# Nanobody substitutions at the surface of a STAS domain

An exposed isoleucine, which the starting nanobody touched with both its framework and CDR3, marked this largely helical site on a STAS domain-containing protein from Actinomycetes. All structures were predicted, and each effect on binding was computed from them rather than measured.

Target sequence: MTEPGKIIVNTTRVNTTVIMNCSGDLDVTTAAILERQIEDALRTDPAAIVVDLTELDFLAARGMNVLIAATGRLGDRVKFLVVADGPKTRRPMTLIGVDNQVSLHPTRATALAAVDPAGPGATLSV

Starting nanobody: QVQLQESGGGLVQPGSSLRLSCAASGFTLSDSFMHWVRQAPGKGPEWVSSIFGPEGYTNYATSVKGRFSISRDNPSKTLYLQMNSLRPEDSAVYYCARFPDDLSATEDTYERYRGQGTQVTVSS

This is the structural model for those sequences.
């Protein structure tokens, strides 16, 4: 049996925004881990969730589908943003055109600015 | 081997409906993450809809939500896209796609895991 990939999700919170820094592989064997982390974050009633893929080594279709599904499920109630840049993460998503639906940002700073365009650190209303 | 064949496109007037079909073989449809992607001449691909997981969760692009419906019939191994209230901007070649769970999408892998496409033209 080929050894499956591994993912590490380090979760932090800034005001009402949950940030998930992902490293390793996001594939068929690890996608459920991220999905569970997103579900757990939703239980804290956040205004936004940011999934940061900057340190991700590999993004497979199953992982991409987690991001698509989260975007659709959260709708307008919880902002869902993805940090991805470069050939391992952003390029696969743009090849099939999902960048028109998943809110992709090149840096964590630009994603956080999109959460609260009025200014950094502003508290979001419930 | 994975084989996908789209059909059901055509030339229609605005406001019309069409149902696209995708005959699938070489994999278990009910366990797969399936997509509809469209591409107009001179433009990049546009994700339209997905259906995934045994429960058949669905997602839609905002440009088609409320007008299009993705479904599948697991016994006949067929994926469908019901397109209602068609608009000229829906004109494109429509592809069904199955991306491998253990690979990132690339230009090479995308072309291997999609069908040949079916043309939809909406013209007044």
């Amino acid at each position: 049996m080929t050894e499956p990939g591994k993912i590490i999700v380090n979760t932090t919170r800034v005001n009402t925004t949950v940030i998930m820094n992902c490293s390793g592989d996001l594939d068929v064997t690890t996608a459920a881990i991220l999905e569970r982390q997103i579900e757990d974050a939703l239980r804290t009633d956040p205004a936004a969730i940011v999934v940061d893929l900057t340190e991700l080594d590999f993004l497979a279709a199953r992982g991409m589908n987690v991001l698509i599904a989260a975007t659709g499920r959260l709708g307008d109630r919880v902002k869902f943003l993805v940090v991805a840049d470069g050939p391992k993460t952003r390029r696969p998503m743009t090849l099939i055109g999902v960048d028109n639906q998943v809110s992709l940002h090149p840096t964590r700073a630009t994603a956080l600015a999109a959460v609260d365009p009025a200014g950094p650190g502003a508290t979001l209303s419930v | 081997q994975v084989q996908l064949q789209e059909s059901g496109g055509g030339l229609v007037q605005p406001g019309s409906s069409l149902r696209l079909s995708c005959a699938a073989s070489g994999f278990t449809l009910s366990d797969s993450f399936m997509h509809w992607v469209r591409q107009a001449p001179g433009k990049g691909p546009e994700w339209v809809s997905s259906i995934f997981g045994p429960e058949g969760y669905t997602n839609y692009a905002t440009s088609v939500k409320g007008r299009f419906s993705i479904s599948r019939d697991n016994p006949s191994k067929t994926l469908y896209l019901q397109m209602n209230s068609l608009r000229p901007e829906d004109s494109a070649v429509y592809y069904c796609a199955r991306f491998p769970d253990d690979l990132s999408a690339t230009e090479d892998t995308y072309e291997r895991y999609r069908g040949q496409g079916t043309q939809v033209t909406v013209s007044s």

That isoleucine was target I96. Each mutant was made from the parent sequence, meaning the best-ranked nanobody at that point.

## CDR2 and the base of CDR3

N to Y at position 59 made the modelled interaction far stronger. In CDR2, the asparagine had rested against target I68, whereas the tyrosine lay on target A69, where a small side chain may have left room for a ring. Binder D101 also gained a backbone hydrogen bond with target R62, so the benefit may not have been purely local. The substitution was kept.

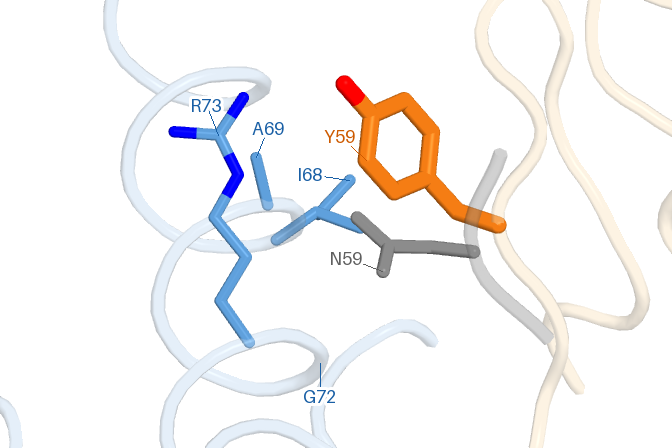
N to Y at position 59, with the old side chain gray, the new one orange, and target I68, A69, G72 and R73 blue. Dashes in these pictures mark polar contacts in a single prediction; the text follows the consensus of the predictions, so the two can differ.

F to I at position 99 ranked better and joined the parent sequence. This CDR3 residue exchanged contact with target I96 for contact with target A61. A branched aliphatic side chain may have fitted that space better than a ring.

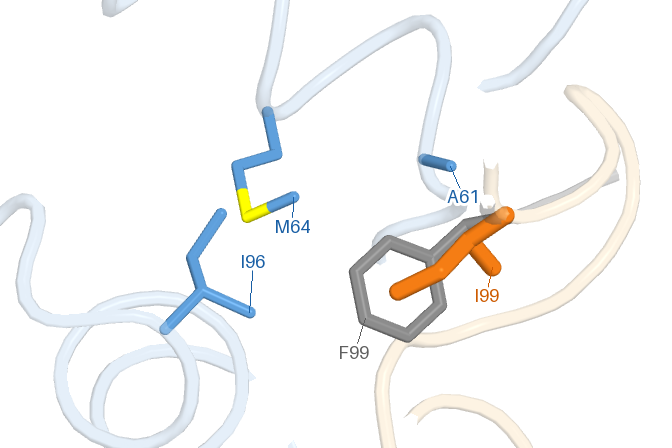
F to I at position 99, beside target A61, M64 and I96.

## CDR1 and the middle of CDR3

A mutant combining F to L at position 33, Y to F at position 59 and D to I at position 102 ranked far worse. In the parent sequence, binder F33 met target N65, binder Y59 met target A69, and binder D102 grazed target V28, F58 and A60. The mutant could not be placed reliably on the target, and no single substitution could be blamed.

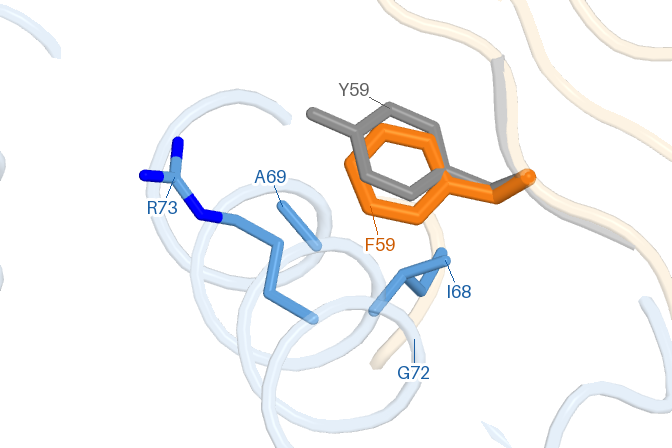
Y to F at position 59, overlaid on the parent pose near target I68, A69, G72 and R73.

F to H at position 33 was predicted to be harmless. Either ring lay against target N65, suggesting that this CDR1 position tolerated a more polar side chain. The parent sequence retained phenylalanine.

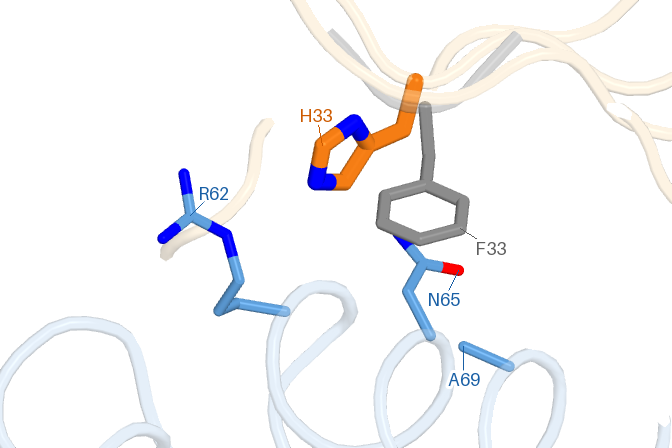
F to H at position 33, with target R62, N65 and A69.

With L to E at position 103, the ranking stayed about level. Both residues made a backbone-to-backbone hydrogen bond with target A61, which probably explains why the swap mattered little. New contacts elsewhere brought no clear advantage, and leucine stayed.

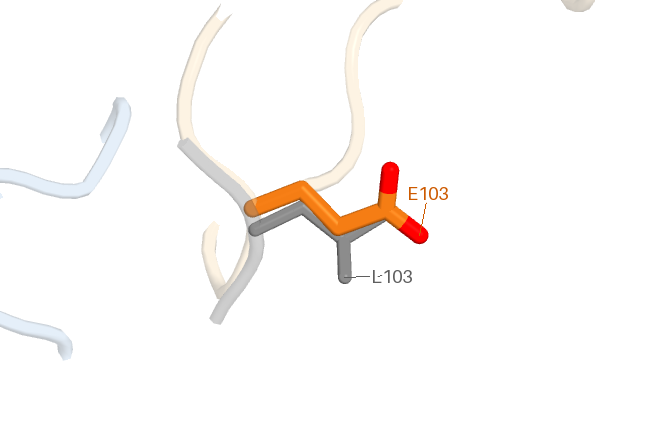
L to E at position 103, with no target residue near enough to be drawn.

A to V at position 105 left the modelled interaction essentially unchanged. Alanine touched target P92, and valine additionally reached target A61, M64 and L95. The wider hydrophobic contact earned no evident benefit, and the substitution was not carried forward.

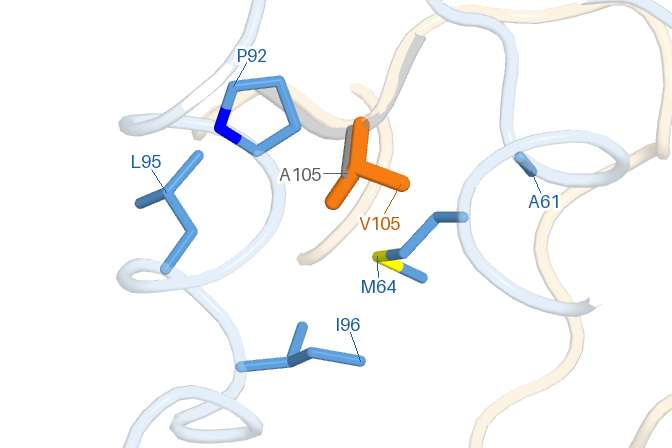
A to V at position 105, among target A61, M64, P92, L95 and I96.

## The start of CDR2 and the length of CDR3

S to R at position 50 was predicted to be very harmful. Serine had only brushed target I68, while arginine formed hydrogen bonds to target Q101 and the backbone of target I96 and G97. The cost of accommodating a long, charged side chain beside a hydrophobic surface may have outweighed those bonds.

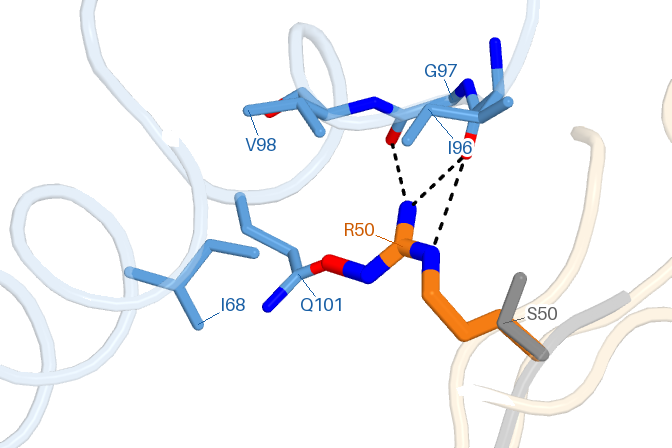
S to R at position 50, with the old binder overlaid on the new pose near target I68, I96, G97, V98 and Q101.

P to R at position 100 ranked far worse. Both residues made only marginal contact with target A61, and contacts were gained elsewhere, so the contacts did not explain the drop. Proline may have helped to hold CDR3 in shape.

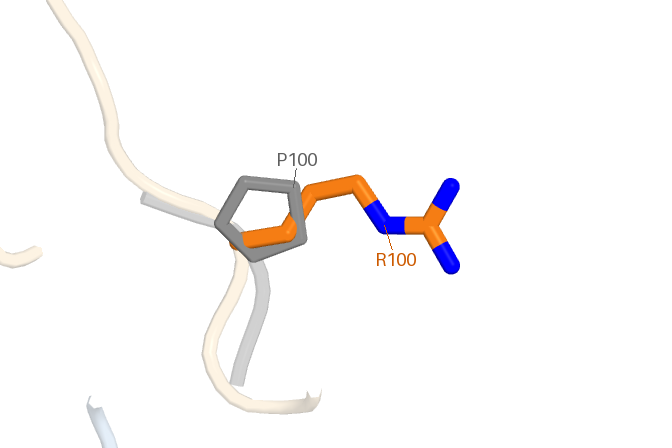
P to R at position 100, with no target residue within drawing range.

Together, I to L at position 99, L to G at position 103 and A to S at position 105 made the modelled interaction much weaker. The binder shifted, and position 99 moved from target A61 to target P92 and I96. Position 103 lost its backbone bond to target A61, position 105 left target P92, and binder D101 lost its backbone bonds to target A61 and R62. A more flexible CDR3 was a plausible cause, though the substitutions could not be judged separately.

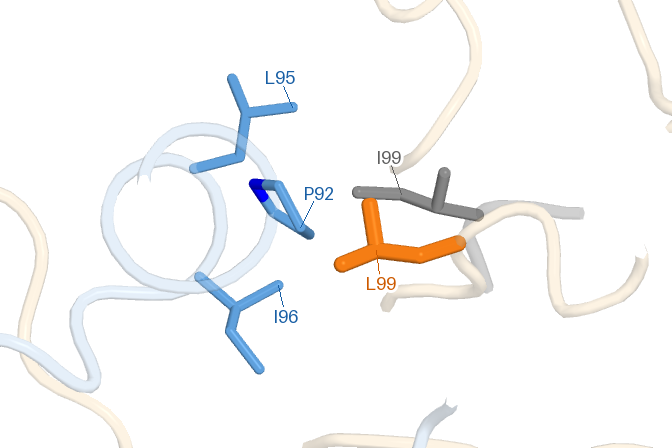
I to L at position 99, with the old binder overlaid on the new pose beside target P92, L95 and I96.

I to V at position 99 ranked worse. Valine still met target A61 but, being a carbon smaller, may have filled the space less well. Since phenylalanine had also ranked below isoleucine, the position appeared sensitive to size and shape.

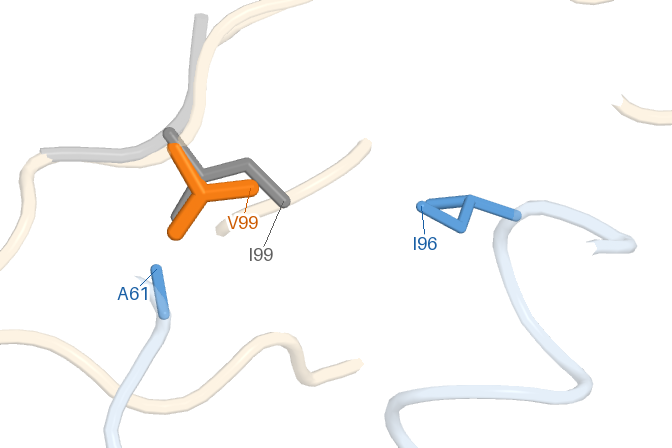
I to V at position 99, next to target A61 and I96.

After T to E at position 106, the modelled interaction became far weaker. Threonine had skimmed target L95, whereas glutamate found no consistent partner. Binder D101 also lost its salt bridge, backbone bond and packing with target R62, suggesting that the added charge disturbed the seating of CDR3. None of these mutants replaced the parent sequence.

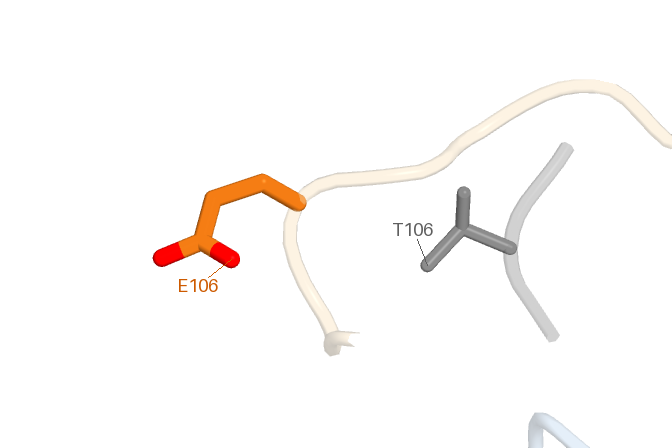
T to E at position 106, with the old binder overlaid on the new pose and no target residue close enough to show.

## The target's N65 helix and I96 patch

The combination of F to N at position 33, F to V at position 52 and Y to L at position 110 was predicted to be helpful and became the parent sequence. Binder N33 hydrogen-bonded to target N65, where the ring had simply rested. Binder V52 reached target I68, whereas phenylalanine had lacked a stable contact. Binder L110 kept the tyrosine's contact with target I96 but not with target L95, and binder Y57 settled along target I68, A69 and G72. Smaller side chains may have let CDR2 approach the helix, but the credit belonged to the set.

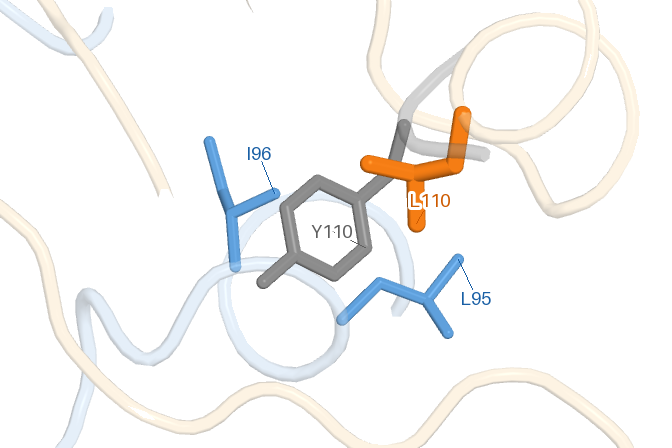
Y to L at position 110, beside target L95 and I96.

A mutant with T to S at position 58, A to F at position 105 and E to F at position 107 ranked far worse. Position 58 lost a faint contact with target Q101. Binder F105 added target A61 and M64 to the alanine's partners, target P92 and I96, while binder L110 lost target I96. Position 107 traded a salt bridge with target R91 for contact with target L95. Crowding and the lost charge pair were both possible causes.

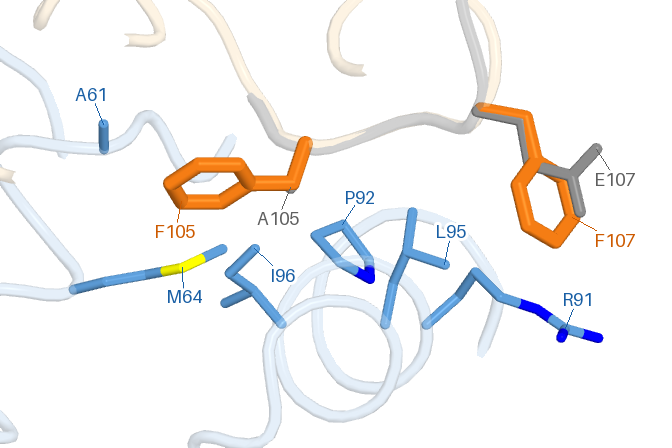
A to F at position 105 and E to F at position 107, with target A61, M64, R91, P92, L95 and I96.

Y to N at position 59, a return to the starting residue, ranked about the same. By now the tyrosine lay across target I68, G97, V98 and Q101. Asparagine kept the last of these and hydrogen-bonded to the backbone of target G97, perhaps compensating for the lost packing. Tyrosine was retained, but its earlier advantage seemed to depend on its surroundings. The salt bridge from binder E107 to target R91 also disappeared, suggesting that it was dispensable here.

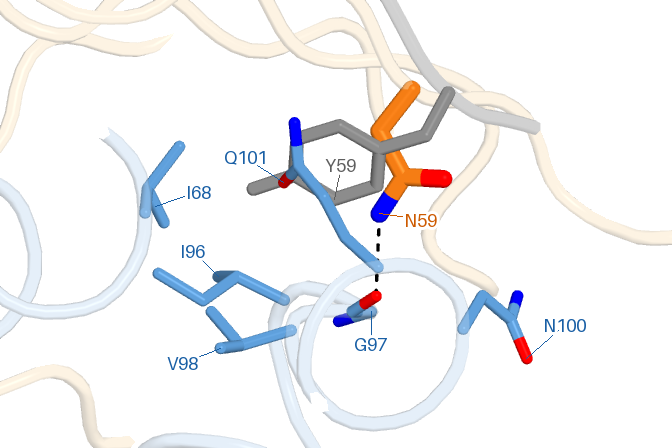
Y to N at position 59, near target I68, G97, V98, N100 and Q101.

T to F at position 106 was predicted to be strongly harmful. Where threonine had just reached target L95, the ring covered target P92, L95 and I96. However, the binder moved, breaking the hydrogen bonds from binder N33 to target N65 and from binder W47 to the backbone of target I96. As glutamate had also fared badly, this position probably had little tolerance for larger side chains.

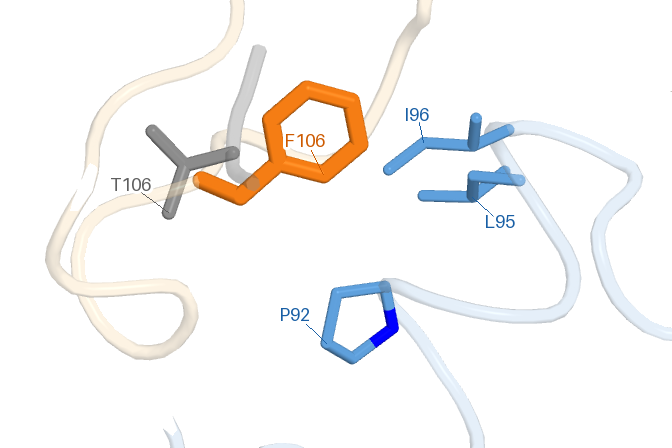
T to F at position 106, against target P92, L95 and I96.

Combining V to F at position 52, Y to N at position 59 and L to S at position 103 weakened the modelled interaction. Binder F52 extended beyond target I68 to target I96 and V98. Binder N59 replaced the tyrosine's broad packing with a bond to the backbone of target G97 and contact with target N100, while position 103 kept its backbone bond to target A61. Asparagine alone had been neutral, which pointed to the other substitutions or to their combination with it.

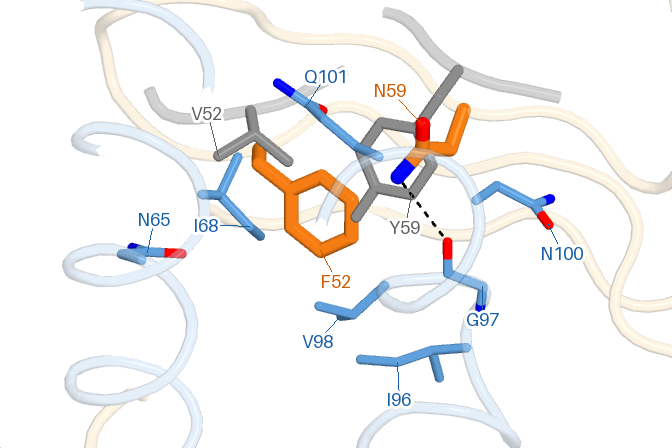
V to F at position 52 and Y to N at position 59, with target I68, I96, G97, V98 and N100.

## The whole interface

The best design carried N33, V52, Y59, I99 and L110. It ranked far better than the start, and its interface was predicted with confidence.

Final nanobody: QVQLQESGGGLVQPGSSLRLSCAASGFTLSDSNMHWVRQAPGKGPEWVSSIVGPEGYTYYATSVKGRFSISRDNPSKTLYLQMNSLRPEDSAVYYCARIPDDLSATEDTLERYRGQGTQVTVSS

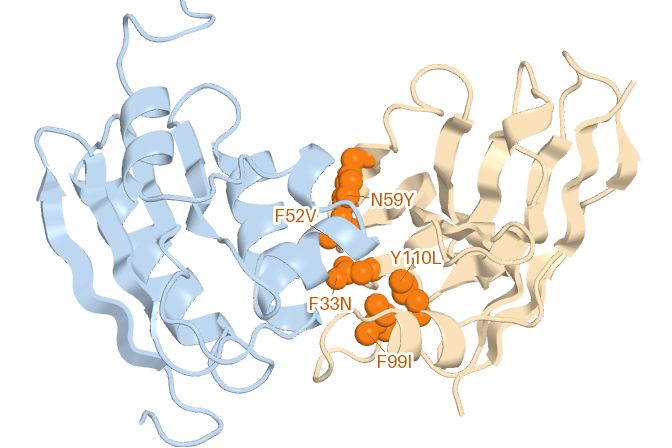
The final complex, with the target pale blue, the binder pale orange and side chains that differ from the start as orange spheres.

The predictions favored a binder that surrounded target I96 with its H35, W47, A105 and L110, and covered target I68 with its V52, Y57 and Y59. Polar contacts bordered these patches: binder N33 bonded to target N65, binder D101 paired with target R62, and binder L103 and S104 bonded to the backbone of target A61 and L59, respectively.

They preferred isoleucine at position 99 and the compact set of N33, V52 and L110, alongside which position 59 accepted tyrosine or asparagine. They disfavored arginine at positions 50 and 100, and glutamate or phenylalanine at position 106, where the smaller serine, proline and threonine ranked far better. Extra contact was not enough, particularly when it displaced existing hydrogen bonds.